Q: Which surface of the target does this nanobody cover?

A: It covers the beta-sheet face and neighbouring loops of the RRM domain of human RNA-binding protein 47, where exposed aromatic rings lie among charged side chains. All structures and binding effects here are computed, and none is measured.

Q: The target sequence is: CRLFIGGIPKMKKREEILEEIAKVTEGVLDVIVYASAADKMKNRGFAFVEYESHRAAAMARRKLMPGRIQLWGHQIAVDWAEP

The starting nanobody is: QVQLVESGGGLVQAGGSLRLSCAASGLTISDANFAWFRRAPGKEREFVAAIDDGAGGTYYADSVKGRFTISRDHAKNTVSLQMNSLRPEDTAVYYCAAFKSGRDGSSGVETYDSYWGQGTRVTVSA

This is the structural model for those sequences.
Amino acid sequence: CRLFIGGIPKMKKREEILEEIAKVTEGVLDVIVYASAADKMKNRGFAFVEYESHRAAAMARRKLMPGRIQLWGHQIAVDWAEP
Amino acid sequence: QVQLVESGGGLVQAGGSLRLSCAASGLTISDANFAWFRRAPGKEREFVAAIDDGAGGTYYADSVKGRFTISRDHAKNTVSLQMNSLRPEDTAVYYCAAFKSGRDGSSGVETYDSYWGQGTRVTVSA
Repeated sequence: CRLFIGGIPKMKKREEILEEIAKVTEGVLDVIVYASAADKMKNRGFAFVEYESHRAAAMARRKLMPGRIQLWGHQIAVDWAEP
Repeated sequence: QVQLVESGGGLVQAGGSLRLSCAASGLTISDANFAWFRRAPGKEREFVAAIDDGAGGTYYADSVKGRFTISRDHAKNTVSLQMNSLRPEDTAVYYCAAFKSGRDGSSGVETYDSYWGQGTRVTVSA
């Protein structure tokens, strides 16, 4: 059960992203972050978040939807990667 | 203003191929991450494929790996999705999305914008 998360500050590391997501959602198992091919010190502006169950992912998606909360000072993009 | 327009959808038999295109205006395609998402009838929209800004690294949902290829054409300012070995379960409306990041100069606050096309329908018959 995986969500796509966009709008991630490019200087944030996997651990920082995991920490912030876990503060506002329940059931996070892992965050999958790919390094930018152009700059290995940066992520690519998006990540995938693995949740322990479909219910946890569905509740997280609802909470993270634009207009509900802000992370890192702005709204983020969220959608299903694996429903 | 940024606009994304998908094209290339249609009806195709299982095992066939289609190539979707996403024409971008108001945005140079190397300045944003692009992704394709799809929504099958009665289901939630889901991630299909992405191509990052810069070097063009690609990512695919497991359900399409080996069958779909995302690419871009800088001269035409388009992003494409080549879909091969199509299956009835690939039937969906396919959406092109762009995700552009930036930074407010003096404040240092990062900005993020998402743009979506209206979608193009793909129907794969058994």

With each chain numbered sequentially, rather than by an antibody scheme, is alanine in place of Tyr59 in CDR2 predicted to improve on this parent sequence?

A: No, it is roughly equal. Tyrosine lies against target Tyr34, Arg44 and Phe46 and hydrogen-bonds to Arg44. Alanine trades Arg44 for Phe48, while binder Asp62 gains a salt bridge to target Arg2, perhaps compensating. The parent sequence changes only when a mutant beats it.

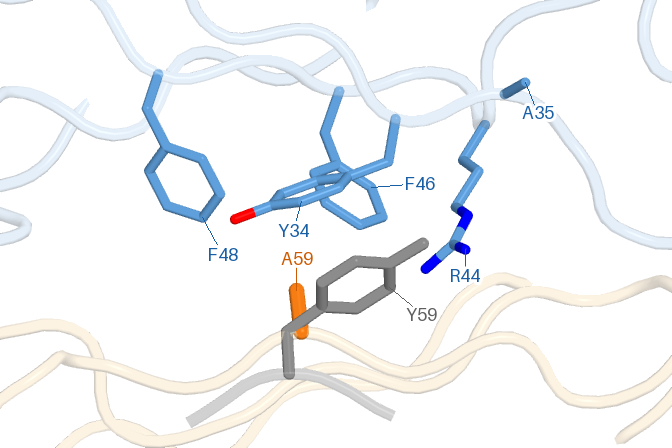
Alanine (orange) in place of binder Tyr59 (gray), with target residues including Tyr34, Arg44 and Phe46 in blue. Dashes in these pictures mark polar contacts in a single prediction; the text goes by what most predictions agree on, which may be fewer bonds.

Q: If tyrosine in place of Asp52 in CDR2 is the only difference, does binding stay the same?

A: No, predicted binding drops sharply. Aspartate forms a salt bridge with target Arg44, which a bulky neutral ring cannot reproduce. That is only a possible cause, since the mutant has no reliable modelled placement.

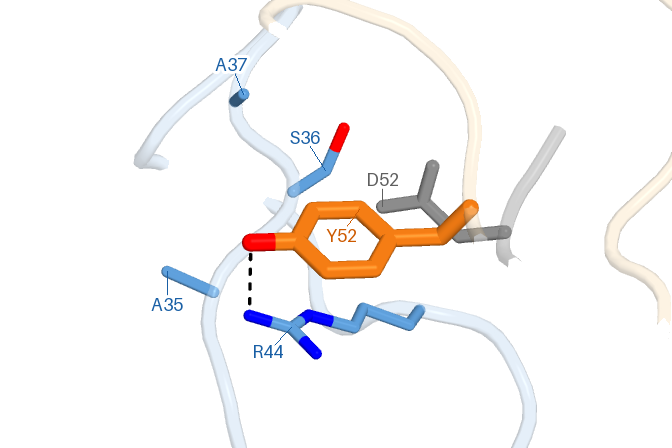
Tyrosine in place of Asp52, with target Ser36, Ala37 and Arg44.

Q: What happens to affinity with isoleucine in place of Phe99 in CDR3?

A: Predicted affinity holds steady. Both side chains rest on target Phe4 and Ala77, and isoleucine adds Gly6, suggesting that this hydrophobic contact needs no ring.

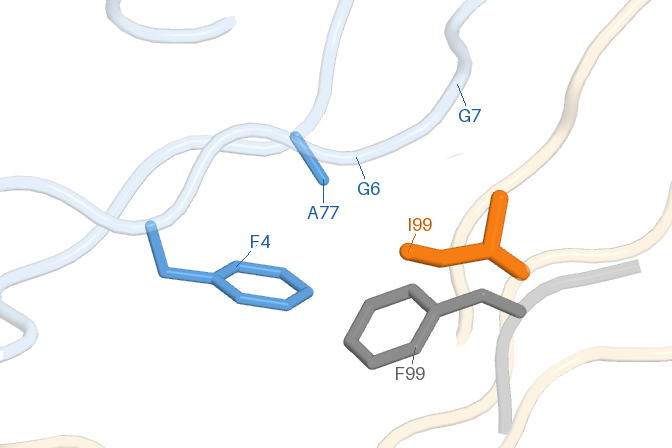
Isoleucine in place of Phe99, with target Phe4, Gly6 and Ala77.

Q: Where does a mutant land with glycine in place of Asp52 and tyrosine in place of Glu110 in CDR3?

A: Far below the parent sequence, as computed. Originally Asp52 pairs with target Arg44 and Glu110 touches target Pro9. Losing the acid at 52 may again matter, but the new arrangement is uncertain and neither replacement is isolated.

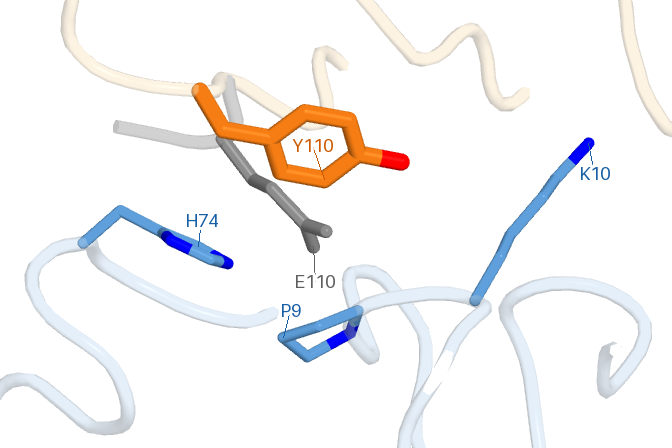
Tyrosine in place of Glu110, overlaid on the earlier pose, with target Pro9, Lys10 and His74.

Q: Does asparagine in place of Tyr59 damage the interface?

A: No, binding is expected to hold. The smaller amide still meets target Tyr34 and Phe46 and hydrogen-bonds to Arg44, apparently covering much of the tyrosine's role.

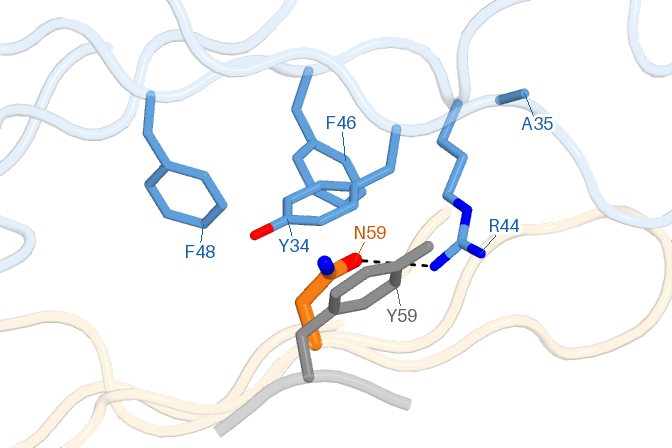
Asparagine in place of Tyr59, with target Tyr34, Arg44 and Phe46.

Q: Does binding rise with leucine in place of Ser101 and methionine in place of Tyr112, both in CDR3?

A: No, predicted binding stays flat. Serine grazes target Lys10, whereas leucine rests on Gly7. Methionine keeps the tyrosine's contacts with target Gly7 and His74 and adds Ile76 and Ala77. The wider hydrophobic coverage brings no evident net benefit.

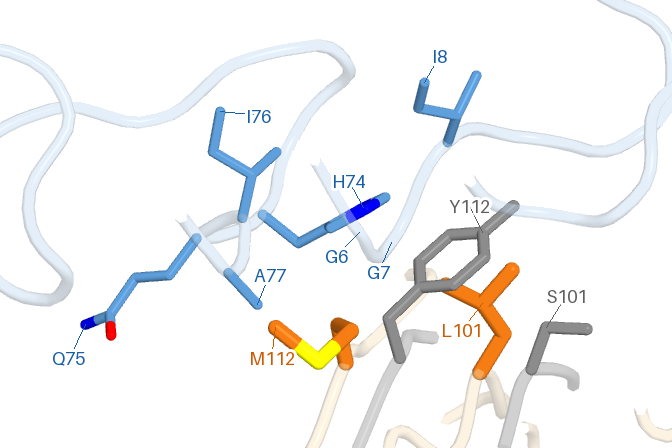
Leucine in place of Ser101 and methionine in place of Tyr112, with target Gly7, His74 and Ile76.

Q: Is tyrosine in place of Asp53 in CDR2 predicted to be an improvement?

A: No, a step backward. It removes the charge that pairs with target Lys10, a plausible cause, though the mutant's own contacts are unresolved.

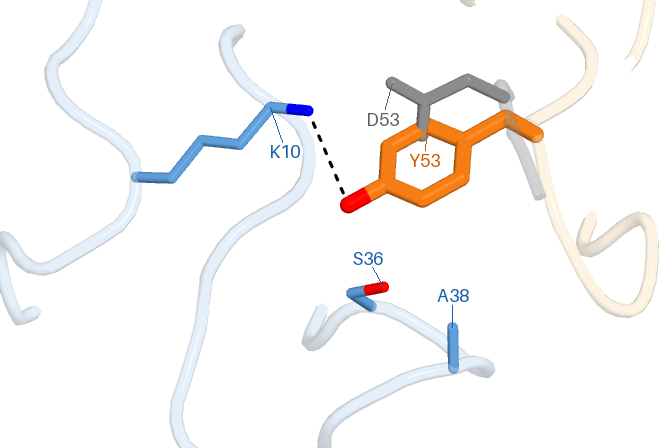
Tyrosine in place of Asp53, with target Lys10, Ser36 and Ala38.

Q: With only glutamate in place of Asn33 in CDR1, does binding remain the same?

A: Yes, about the same in the prediction. Asparagine hydrogen-bonds to the backbone of target Arg44 and touches Phe46. Glutamate exchanges these for a salt bridge with target Lys10, seemingly an even trade.

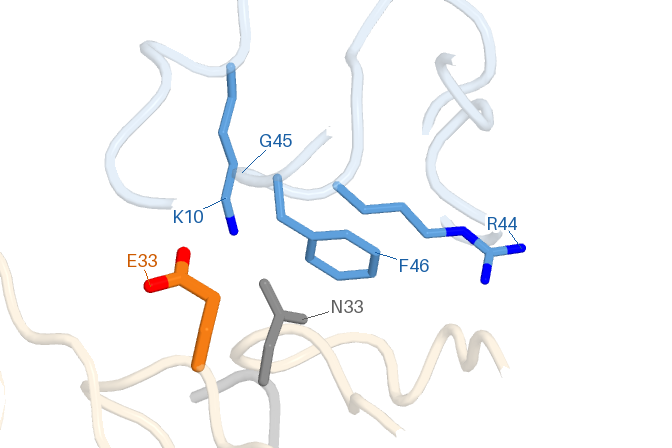
Glutamate in place of Asn33, with target Lys10, Arg44 and Phe46.

Q: How does affinity respond to aspartate in place of Asn33 plus leucine in place of Asp104 in CDR3?

A: Computed affinity falls. Asn33 bonds to the target backbone, while Asp104 has no lasting contact. That casts suspicion on position 33, but the paired replacements yield no dependable structure to settle it.

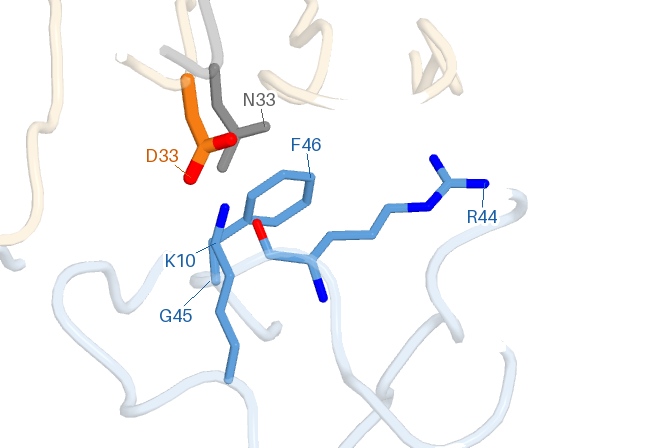
Aspartate in place of Asn33, with target Lys10, Arg44 and Phe46.

Q: Where does glycine in place of Ala55 in CDR2, with methionine in place of Phe99, land against the parent sequence?

A: Below it, by prediction. Ala55 skims target Ala37 and Ala38, and Phe99 sits on target Phe4 and Ala77. Both replacements add flexibility, which might loosen the fit, but their effects are inseparable and the mutant's position is unclear.

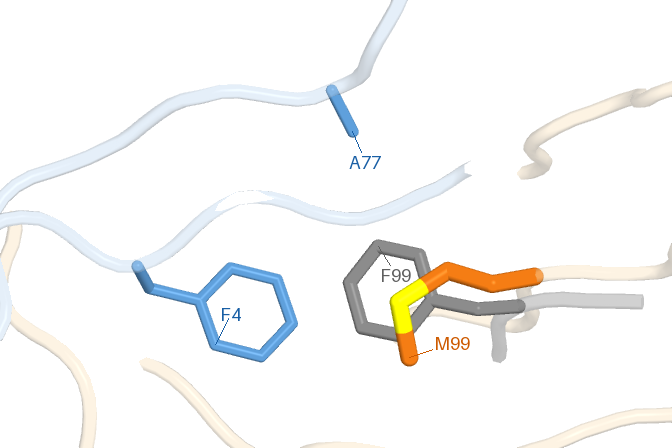
Methionine in place of Phe99, with target Phe4 and Ala77.

Q: Does glutamate in place of Asp52, together with phenylalanine in place of Tyr112, harm the interface?

A: No, the pair is predicted to benefit binding, and both enter the parent sequence. Where aspartate pairs with target Arg44, the longer glutamate still touches it, forms a salt bridge with Lys10, and hydrogen-bonds to Ser36 and the Ala37 backbone. Ring 112, now lacking its hydroxyl, moves from target Gly7 and His74 to Gln75.

The nanobody also shifts: its Phe99 gains target Gly6 and Phe46, its Ser101 gains target Lys10, and its Tyr59 loses Phe46. Neither replacement can take sole credit.

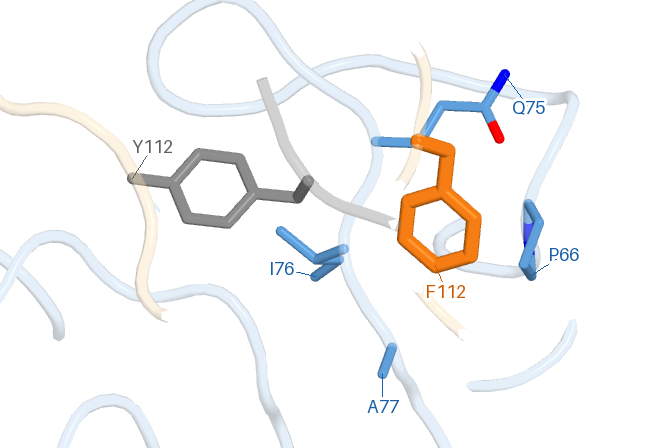
Phenylalanine in place of Tyr112, the old binder overlaid on the new pose, with target Gln75, Ile76 and Ala77.

Q: Does binding rise with glutamate in place of Gly57 in CDR2 and tryptophan in place of Phe112?

A: No, modelled binding falls steeply. Glycine only brushes target Ala37 and Arg44, while glutamate presses on both and forms a salt bridge with Arg44. Tryptophan meets target Gly7 and His74 instead of Gln75, and binder Tyr59 regains target Phe46. However, binder Glu52 loses its bond to the Ala37 backbone, and binder Ala55 leaves Ala37 and Ala38. Added bulk may unseat CDR2.

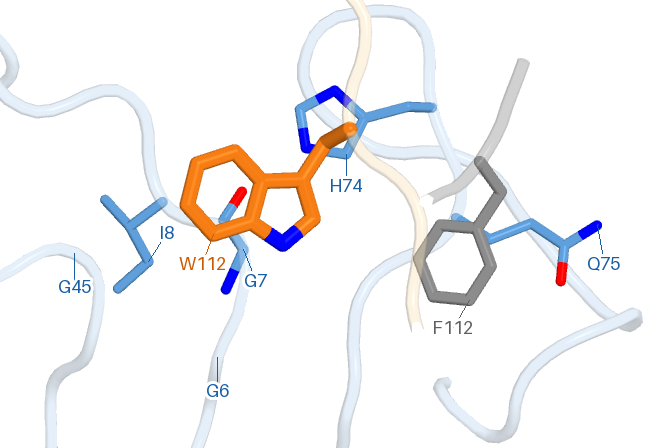
Tryptophan in place of Phe112, the old binder overlaid on the new pose, with target Gly7, His74 and Gln75.

Q: Is histidine in place of Tyr59 predicted to improve on the parent sequence?

A: Yes, and it is carried forward. Both rings lie against target Tyr34 and Phe48 in this pose, so the contacts do not explain why the smaller one does better.

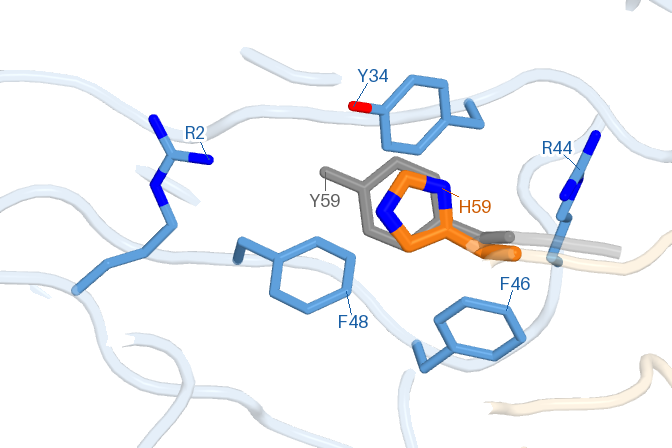
Histidine in place of Tyr59, with target Tyr34, Phe46 and Phe48.

Q: If threonine in place of Gly102 in CDR3 is the only difference, is binding unchanged?

A: No, predicted binding increases, and threonine joins the parent sequence. Glycine makes backbone hydrogen bonds to target Gly7 and Ile8, whereas threonine has no persistent target contact. The nanobody resettles: its Asn33 bonds to the target Arg44 backbone and its Phe112 gains target Gly6 and Gly7. Meanwhile Glu52 loses its salt bridge to target Lys10, and Phe99 loses target Gly6 and Phe46. The benefit seems indirect, perhaps because branched threonine restricts the loop's shape.

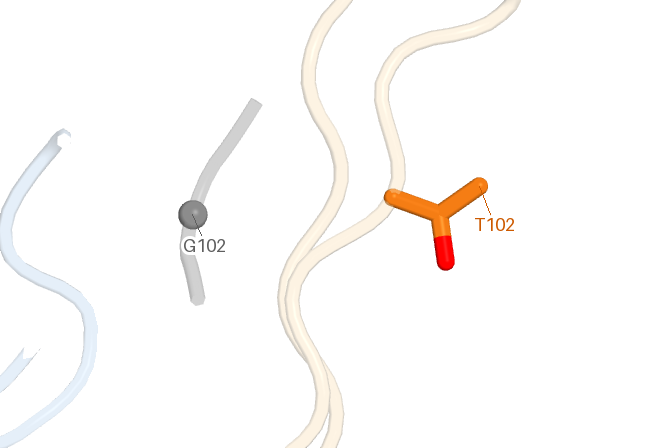
Threonine in place of Gly102, the old binder overlaid on the new pose, with no target residue near enough to draw.

Q: What happens to affinity with tyrosine in place of Phe112?

A: Predicted affinity falls a long way. Phenylalanine spans target Gly6, Gly7, His74, Ile76 and Ala77, but tyrosine keeps only Gly7 and His74. In this pose, its hydroxyl may be hard to bury against a largely nonpolar patch.

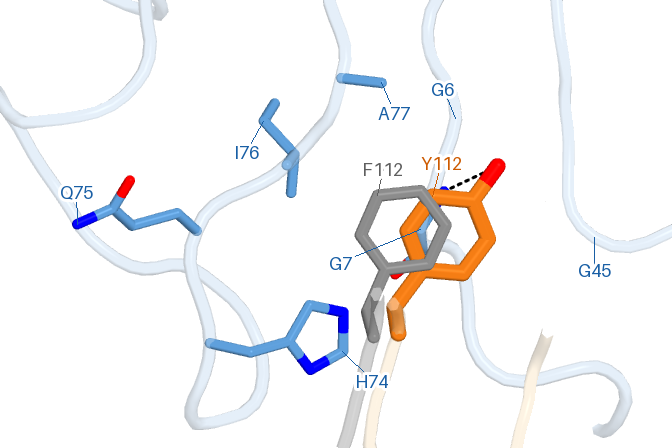
Tyrosine in place of Phe112, with target Gly7, His74, Ile76 and Ala77.

Q: Where does the mutant with asparagine in place of Gly57 land?

A: Far below the parent sequence in the predictions. Asparagine turns a glancing contact with target Ala37 and Arg44 into a close one, while binder Ala55 loses target Ala38. As with the mutant carrying glutamate here, a side chain may crowd the target loop.

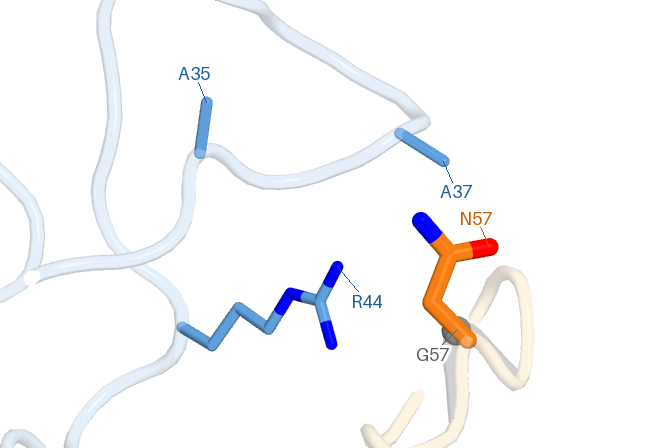
Asparagine in place of Gly57, with target Ala35, Ala37 and Arg44.

Q: Does aspartate in place of Asn33, on its own, damage the interface?

A: Yes, binding is expected to suffer greatly. The bond to the target Arg44 backbone and the Phe46 contact give way to a salt bridge with Lys10, and binder Arg45 gains packing against target Asp79. Aspartate lacks the amide's hydrogen-bond donor, but so does glutamate, which makes the same trade harmlessly in the starting nanobody. Side-chain length or the changed parent sequence may account for the difference.

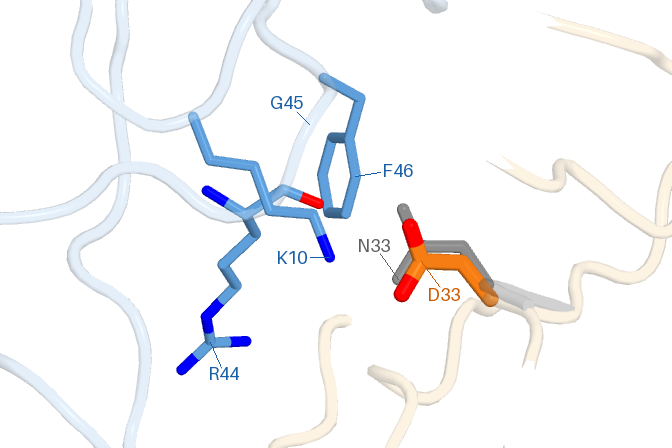
Aspartate in place of Asn33, with target Lys10, Arg44, Gly45 and Phe46.

Q: Which design comes out best overall?

A: The one with Glu52, His59, Thr102 and Phe112. It is predicted to bind far better than the start, with a confidently modelled interface.

Its sequence is: QVQLVESGGGLVQAGGSLRLSCAASGLTISDANFAWFRRAPGKEREFVAAIEDGAGGTHYADSVKGRFTISRDHAKNTVSLQMNSLRPEDTAVYYCAAFKSTRDGSSGVETFDSYWGQGTRVTVSA

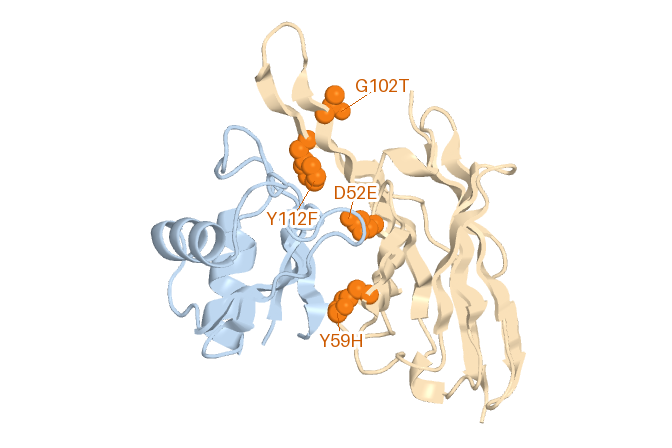
The final complex, with the target pale blue, the binder pale orange and the changed side chains as orange spheres.

Q: What does this target want from a binder?

A: The predictions favor hydrophobic cover for the sheet. Framework Phe37 and Phe47 meet target Phe4, with Phe47 also on Phe48, while framework Arg45 pairs with target Asp79, though no mutant tests these positions. Binder position 99 accepts phenylalanine or isoleucine in the starting design. Position 59 is tolerant, with histidine preferred, and in the final pose position 112 favors phenylalanine against target Ile76 and Ala77.

Along the target loops, they favor well-placed polar groups: binder Glu52 for Ser36, Ala37 and Arg44, binder Asp53 for Lys10, and binder Asn33 for the Arg44 backbone. Glycine at 57 and threonine at 102 appear to support the fit. They argue against removing the acids at 52 and 53, adding bulk at 57, or putting aspartate at 33 or tyrosine at 112 into the final design.